Biochemist: This site on a DUF5675 family protein from Limnobacter mixes charged side chains, exposed loop backbone and a few greasy patches. How does a 70-residue helical minibinder pay for stripping water from such a surface?

The target sequence is: MTEGYIIYVNRRWQTSESTISDFYIEGTDLKGYVLEEKGPSSAQARMQLRIPVGEYNLVWHRGGRFGKQVPKLFNAQVSPGRLILIHPGNDAKDTEGCLIVGQSRKVNRVEGSKLKFDQLMKLLEPTDLSKSKLIISEDFQ

The starting binder is: MSEEEKLKEYYKKLGKLYKKFIKRLKKRDPKEAKEAEELSERPGKYAIAIHLYGDPEDEKELEKLKKEFD

Folding the sequences together gives this model.
């Protein structure tokens, strides 16, 4: 029986352009990196800043008729309408706080993003995503 | 070419692909086009909008572009 997972995202590196975290998922060997907008953290829309630390709920954000979907984060501070998604990519600029997963990191970038994203989706798609959580913490170098 | 110049060229080409995708989507499904536009007010979300709302041709072109600048 697949219950939900806890995804731990720990912010470790930041520059004036971006934030990079390591991540892992409790009870699995799935780990990697997350790329986000620059700080400081803000719950406000359209600030081009990373979202606040804390615990987030997850729900599928479904796209159009071709059946694609990605996880969407929300909590009491960050509404679902903010469209804060987990998705592939290499750059955080103008993502409005989205989380971009990757296999490795560079300055202001992640690499292997599609591979890591596909691994994450393979883990999450058979589950009831509403039972999973994502926890953002900070431990900057 | 510097990493900054490569990134600028990537976003220039992504912008062209996004405009083509949106025009095609508006003809195919205006409701989905509105959803895609709301998601992608900024260029950083163009790629995810194409992924979520694009047809197979749009997604193939996106993957080709990503490989070119990988």
């Amino acid at each position: 029986m697949t219950e939900g997972y806890i995804i731990y995202v720990n912010r470790r590196w930041q520059t004036s352009e971006s934030t990079i975290s390591d991540f892992y998922i409790e009870g699995t060997d799935l780990k990697g990196y997350v790329l986000e907008e620059k700080g400081p953290s803000s719950a406000q829309a359209r600030m081009q800043l990373r979202i606040p630390v804390g615990e987030y709920n997850l729900v599928w954000h479904r796209g159009g008729r071709f059946g694609k979907q990605v996880p969407k984060l929300f909590n009491a501070q960050v509404s679902p309408g903010r469209l804060i998604l987990i998705h592939p990519g290499n750059d955080a600029k103008d993502t409005e706080g989205c989380l971009i997963v990757g296999q490795s990191r560079k300055v202001n970038r992640v690499e292997g993003s599609k591979l890591k994203f596909d691994q994450l989706m393979k883990l999450l798609e058979p589950t009831d995503l509403s039972k999973s959580k994502l926890i953002i913490s900070e431990d900057f170098q | 070419m510097s990493e900054e110049e490569k990134l600028k060229e990537y976003y220039k080409k992504l912008g062209k692909l996004y405009k083509k995708f949106i025009k095609r989507l508006k003809k195919r499904d205006p409701k989905e086009a509105k959803e895609a536009e709301e998601l992608s007010e900024r260029p950083g979300k163009y790629a995810i909008a194409i992924h979520l709302y694009g047809d197979p041709e749009d997604e193939k072109e996106l993957e080709k572009l990503k490989k070119e600048f990988d």

Structural biologist: We can compare variants with the incumbent, the best design so far. Every structure and outcome here is computed, and none is measured. Replacements are always in the binder, and the partners they touch belong to the target.

Biochemist: Take G44A/Y53F/E63P. Gly44 grazes target Lys93 and Asp94, Tyr53 rests on Gly63 and Gly64, and Glu63 on Lys114. Would I regret ordering it?

Structural biologist: Probably; predicted binding gets worse. Phe53 keeps the glycine contacts and Ala44 remains peripheral, but Pro63 leaves Lys114. Proline, lacking a backbone NH, may also disturb the fourth helix.

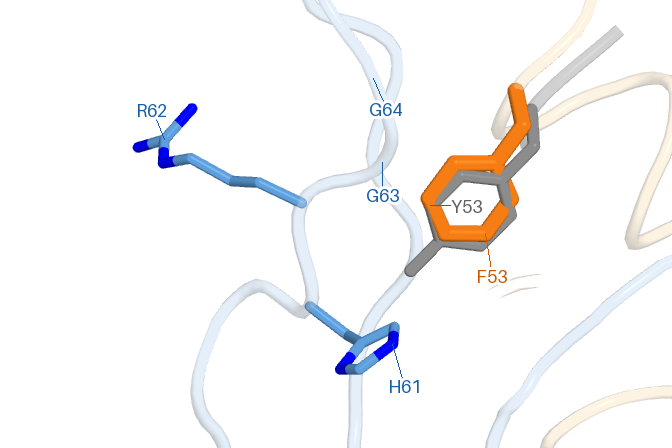
Y53F beside target Gly63 and Gly64, with the old side chain gray, the new one orange and target residues blue. These views use one predicted model apiece and draw its polar contacts as dashes; the text counts only contacts that most of the models share.

Biochemist: In Y11R/E32L/L52K/E63L, Tyr11 hydrogen-bonds to target Asp91, Glu32 to the Arg65 backbone, and Glu63 meets Lys114. Leu52 nestles among Gly63, Lys68, Gln69 and Val70, its backbone bonded to Gly64. How does this compare with the incumbent?

Structural biologist: It is predicted to bind far worse, with no reliable placement on the target. Burying lysine's charge beside Val70 and Lys68 could be costly, though the other replacements may contribute.

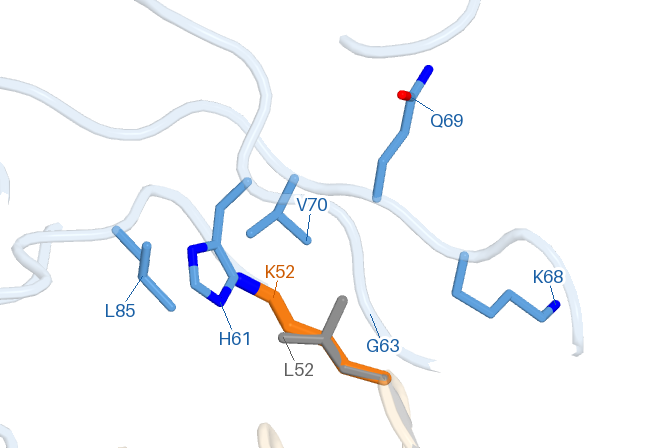
L52K laid onto the earlier design's pose, near target Lys68, Gln69 and Val70.

Biochemist: True or false: E3Q/K45R/H51F/E63I would boost affinity. Glu3 has no steady partner, Lys45 lies against target Thr95 and Cys98, His51 against Lys68, and Glu63 against Lys114.

Structural biologist: True, predicted affinity goes up, and this becomes the incumbent. Arg45 hydrogen-bonds to the backbone of Leu83 and Glu96, and Phe51 covers Val70 as well as Lys68. Gln3 only brushes Arg109, and Ile63 has no steady contact. I suspect guanidinium's multiple donors and the greasier ring help, but neither is tested alone.

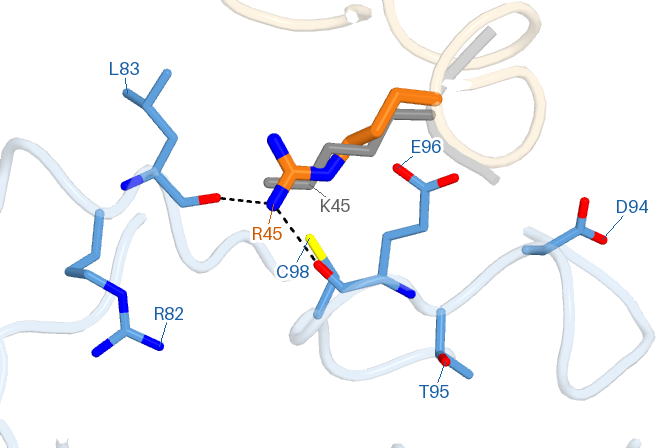
K45R among target Leu83, Thr95, Glu96 and Cys98.

Biochemist: Give me a call on R28K/R42E/I48L/L52E: keep, cut or indifferent? Arg28 leans on target Arg65, Arg42 engages Gln48 and Glu96, Ile48 touches His87, and Leu52 sits by Val70.

Structural biologist: Cut; modelled binding worsens sharply and the binder shifts. Glu52 turns to His61 and Leu83, losing the Gly64 bond. Leu48 trades His87 for a backbone bond to Glu96, Glu42 lies on Arg46 and Gln48, and Lys28 disengages. A carboxylate probably suits leucine's niche poorly.

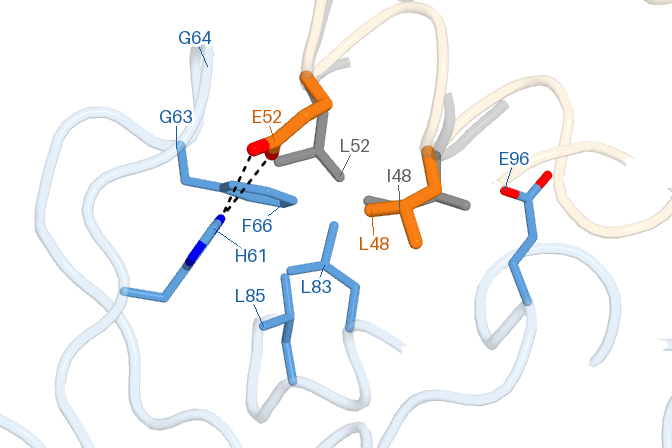
L52E and I48L near target His61, Leu83 and Glu96, with the old binder laid onto the new pose.

Biochemist: Does E38I/E41D/L52R hold on more tightly? Glu38 skims target Leu83, Glu41 forms a salt bridge with Arg46, and Leu52 lies between Gly63 and Val70.

Structural biologist: Seemingly not; its predicted grip loosens greatly, and no dependable complex emerges. Arginine at 52 may share lysine's problem, putting a long cation into a snug space beside Lys68.

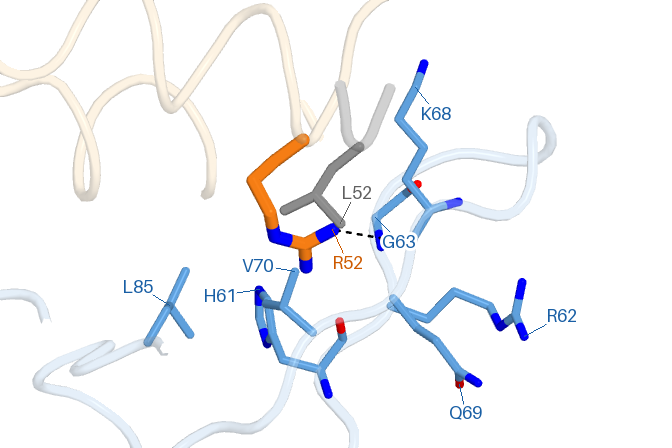
L52R with target Gly63, Lys68 and Val70.

Biochemist: Would I regret L7A/Y11F/L39F/F51E? Leu7 touches target Asp91, Tyr11 now meets Lys93 and bonds to Asp94, Leu39 touches Leu83, and Phe51 covers Lys68 and Val70.

Structural biologist: Probably; predicted binding gets much worse. Ala7 and Phe11 lose contact, Phe39 moves to Leu85, and Glu51 hardly reaches Lys68. The binder shifts, breaking its Asp29 salt bridge to Arg65. Losing both tyrosine's hydroxyl and the ring over Val70 plausibly loosens separate anchors.

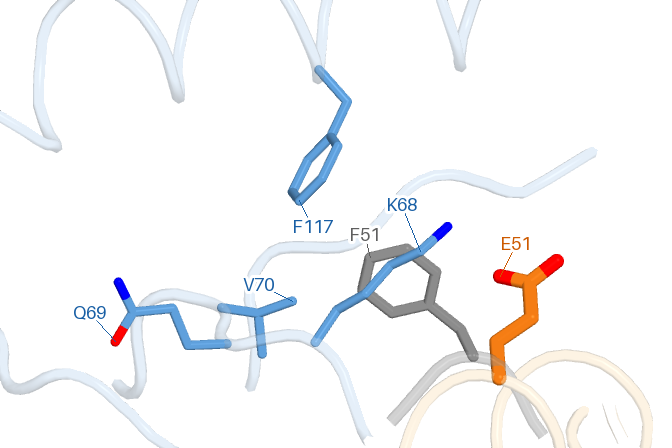
F51E near target Lys68, Val70 and Phe117.

Biochemist: How does Y11K/R28K/L52M/E59L compare with the incumbent? Tyr11 holds target Lys93 and Asp94, Arg28 adjoins Arg65, Leu52 packs by Val70, and Glu59 pairs with Lys68.

Structural biologist: It binds far worse in the prediction, from a shifted position. Met52 preserves the Gly64 bond and most of the packing. However, Lys11 detaches, Lys28 scarcely meets Arg65, and Leu59 cannot form a salt bridge, so the damage may lie outside position 52.

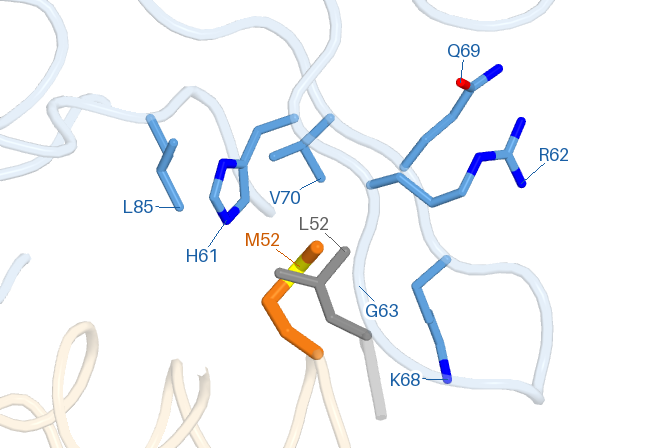
L52M among target His61, Gly63, Lys68 and Val70.

Biochemist: True or false: E41D/R45K/L52E/P56E raises affinity. Glu41 pairs with target Arg46, Arg45 bonds to the Leu83 and Glu96 backbone, Leu52 contacts Val70, and Pro56 rests on Phe66.

Structural biologist: False; computed affinity falls steeply, and the binder finds no convincing position. I can only infer that charging two nonpolar contacts while removing the guanidinium leaves too little to hold it.

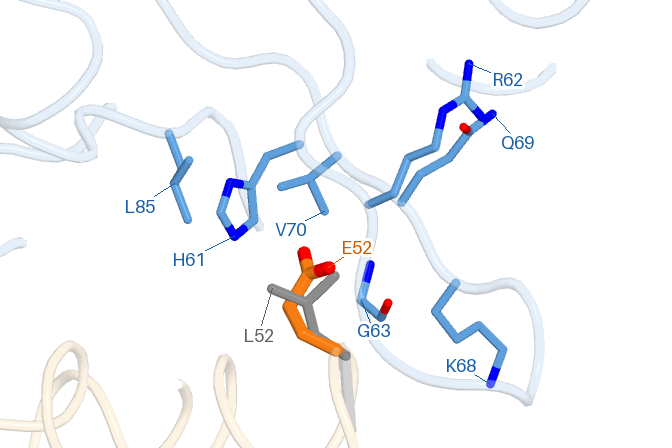
L52E laid onto the earlier design's pose, beside target Gly63, Lys68 and Val70.

Biochemist: Your call on D29E/L52V/E59Q? Asp29 and Glu59 form salt bridges with target Arg65 and Lys68, respectively, and Leu52 spans Gly63 to Val70.

Structural biologist: Cut; predicted binding is much poorer. Val52 retains only Val70 as a packing partner, and its backbone bonds to Lys68 instead of Gly64. Glu29 bonds to the Arg65 backbone and Gln59 to Lys68, but both salt bridges vanish. Even conservative replacements seem to spoil the fit through altered reach or charge.

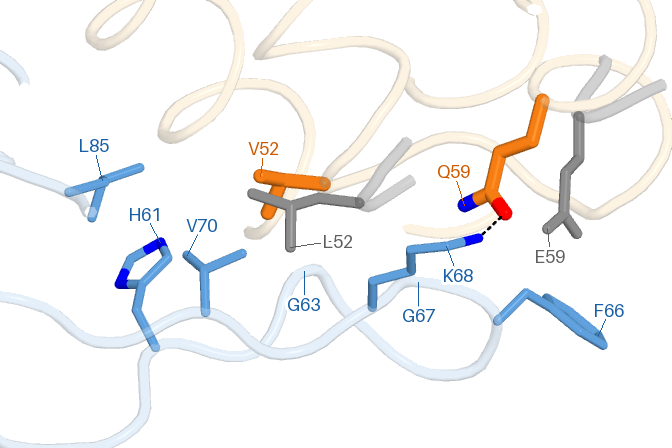
L52V and E59Q around target Gly63, Lys68 and Val70.

Biochemist: Does D29Y/P43N/D55M grip more tightly? Asp29 pairs with target Arg65, Pro43 grazes Glu96, and Asp55 lies on Phe66.

Structural biologist: Seemingly not; the modelled grip is far looser. Tyr29 lies against Arg65 and Phe66, Met55 stays on Phe66, and Asn43 brushes Arg46. The binder moves, and its Leu7 and Tyr11 lose their partners. Added packing apparently fails to replace the charge pair.

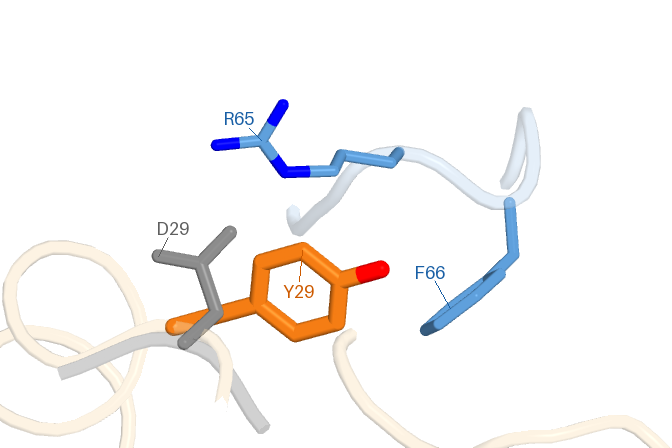
D29Y beside target Arg65 and Phe66.

Biochemist: Is R28K/E41R/R45E an order I'd regret? Arg28 contacts target Arg65, Glu41 pairs with Arg46, and Arg45 bonds to the backbone at Leu83 and Glu96.

Structural biologist: Probably; binding is expected to weaken. Arg41 confronts Arg46 with a like charge, and Lys28 loses contact. Glu45 touches Thr95 and keeps a bond to the Glu96 backbone, but loses Leu83. The charge reversals likely work against this patch.

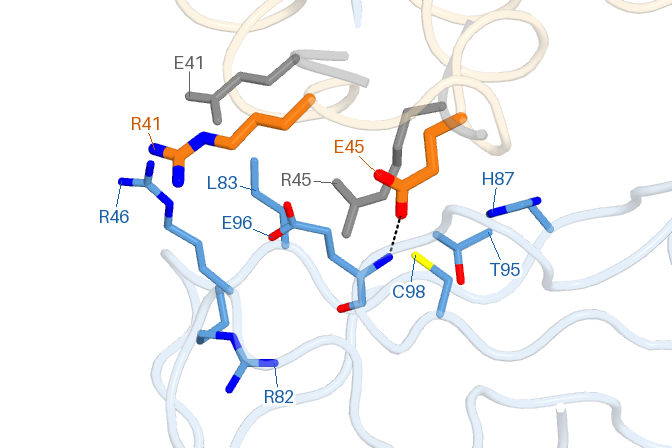
R45E and E41R near target Arg46, Leu83, Thr95 and Glu96.

Biochemist: Where does R24K/R42E/R45K/P56E stand against the incumbent? Arg24 has no steady partner, Arg42 meets target Gln48 and Glu96, Arg45 bridges Leu83 and Glu96, and Pro56 touches Phe66.

Structural biologist: Far below it in predicted binding. Lys24 stays free, Glu42 crowds the like-charged Glu96, and Glu56 leaves Phe66. Lys45 touches Glu96 without arginine's backbone bonds, suggesting that positive charge alone does not reproduce them.

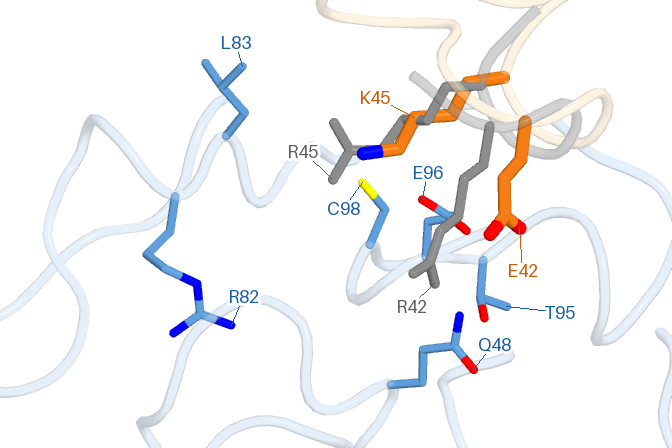
R45K and R42E with target Gln48, Leu83 and Glu96.

Biochemist: True or false: L7F/G44E/Y53W/E59P boosts affinity. Leu7 touches target Asp91, the Gly44 backbone bonds to Glu96, Tyr53 covers Gly63 and Gly64, and Glu59 pairs with Lys68.

Structural biologist: False; predicted affinity drops a long way. Phe7 and Trp53 keep those partners, but Glu44 sits near Asp94 and Glu96, and Pro59 abandons Lys68. Repulsion among acids and the lost salt bridge are reasonable suspects.

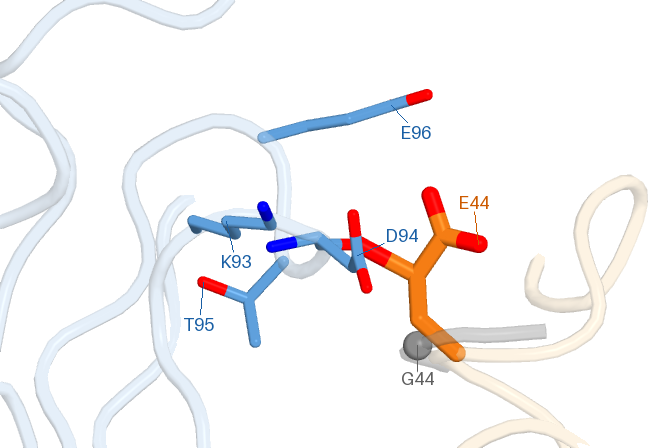
G44E beside target Asp94, Thr95 and Glu96.

Biochemist: Keep, cut or indifferent on L7M/R28Y/K66E? Leu7 touches target Asp91, Arg28 lies against the like-charged Arg65, and Lys66 skims Gly89 and Asn90.

Structural biologist: Keep; predicted binding improves, making this the incumbent. Tyr28 packs against Arg65 and hydrogen-bonds to it, Glu66 bonds to Asn90, and Met7 retains Asp91. The binder's Glu32 also gains a salt bridge to Arg65. Relieving repulsion there probably helps, though the replacements share the credit.

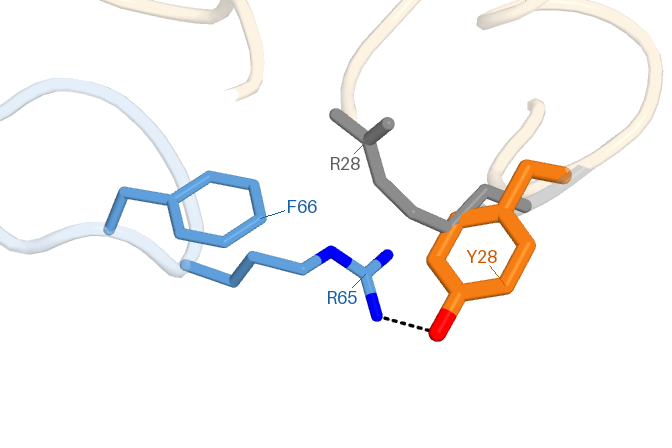
R28Y next to target Arg65 and Phe66.

Biochemist: Does D29E/E32I/L52F hold more tightly? Asp29 and Glu32 both pair with target Arg65, while Leu52 packs by Val70 and bonds to Gly64.

Structural biologist: Seemingly not; its computed hold is much weaker. Phe52 spreads onto His61 and Arg62, its backbone bond moving to Arg65. Glu29 hardly reaches Arg65, and Ile32 merely rests on it. The broader contact apparently cannot repay the lost salt bridges.

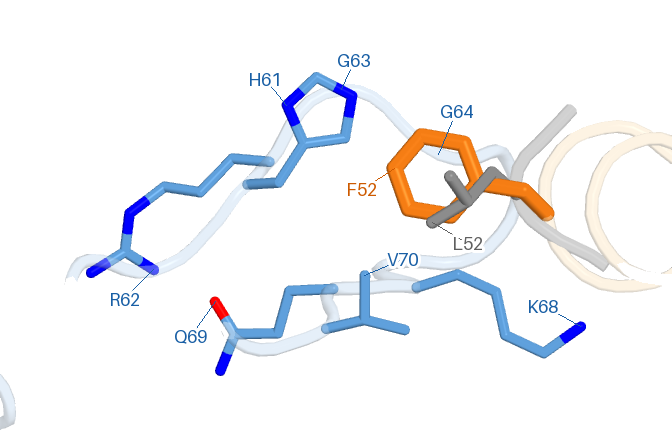
L52F among target His61, Arg62, Gly64 and Val70.

Biochemist: Would I regret Y10N/Y28Q/E41D? Tyr10 brushes target Asn90, Tyr28 packs on and bonds to Arg65, and Glu41 pairs with Arg46.

Structural biologist: Probably; modelled binding declines. Asn10 bonds to Asn90, Gln28 still bonds to Arg65, and Asp41 keeps the salt bridge. But the ring's packing is gone, as are the contacts from binder Met7 and Glu66, which may explain the decline.

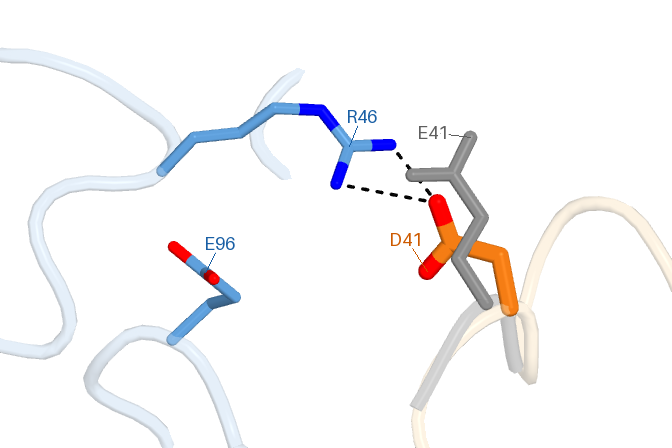
E41D near target Arg46 and Glu96.

Biochemist: How does D29F/G44Y/F51Y compare? Asp29 pairs with target Arg65, Gly44 skims Lys93 through Thr95, and Phe51 covers Lys68 and Val70.

Structural biologist: It is predicted to bind far worse than the incumbent. Tyr51 keeps the same partners, but Phe29 offers Arg65 only packing. Tyr44 presses on Asp94, and binder Arg45 loses backbone bonds to Arg82 and Thr95, so bulk at 44 may dislodge its neighbour.

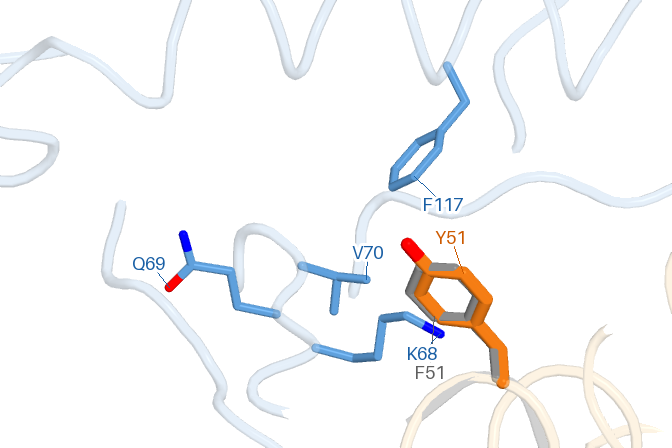
F51Y with target Lys68, Val70 and Phe117.

Biochemist: True or false: Y28K/F51R/E66K increases affinity. Tyr28 holds target Arg65, Phe51 lies on Lys68 and Val70, and Glu66 bonds to Asn90.

Structural biologist: False; predicted affinity falls sharply. Lys28 restores a like charge near Arg65, Arg51 leaves its partners for Phe117, and Lys66 loses Asn90. Extra cations seem ill suited to this largely basic side of the site.

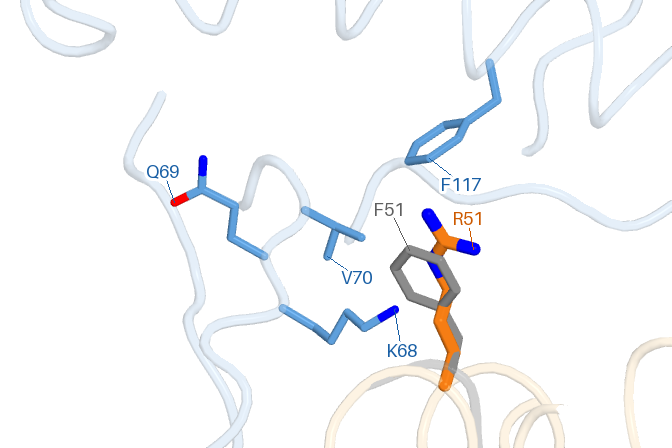
F51R near target Lys68, Val70 and Phe117.

Biochemist: Which design comes out best overall?

Structural biologist: The one carrying E3Q/K45R/H51F/E63I and L7M/R28Y/K66E. It is predicted to bind better than the start, with a confidently modelled interface.

Its sequence is: MSQEEKMKEYYKKLGKLYKKFIKRLKKYDPKEAKEAEELSERPGRYAIAIFLYGDPEDEKELIKLEKEFD

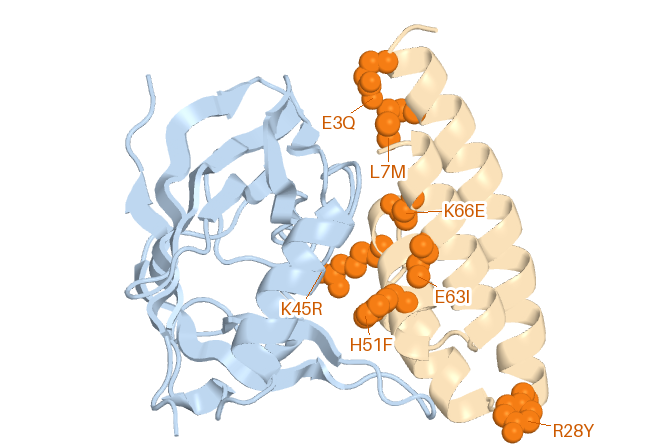
The whole final complex, with the target pale blue, the binder pale orange and side chains differing from the start as orange spheres.

Biochemist: So what does this target want from a binder?

Structural biologist: The predictions favor a nonpolar centre surrounded by matched polar groups. In the binder's third helix, that means Leu52 fitted against target Val70 and bonded through its backbone to Gly64, with Phe51 over Lys68 and Val70. Every variant replacing Leu52 fares far worse, though each carries other replacements too. Arg45 supplies donors to the target backbone at Arg82, Leu83 and Thr95, and position 44 seems best left as glycine.

Target Arg65 is best served by binder Tyr28 with the acids Asp29 and Glu32. Further out, the predictions favor Glu41 facing Arg46, Glu59 facing Lys68, and hydrogen bonds from Tyr11 to Asp91 and Glu66 to Asn90. They argue against charge at binder positions 51 and 52, cations facing target Arg65 or Arg46, acids at 42 or 44 beside target Glu96, new prolines in the fourth helix, and trading a salt bridge for bulk.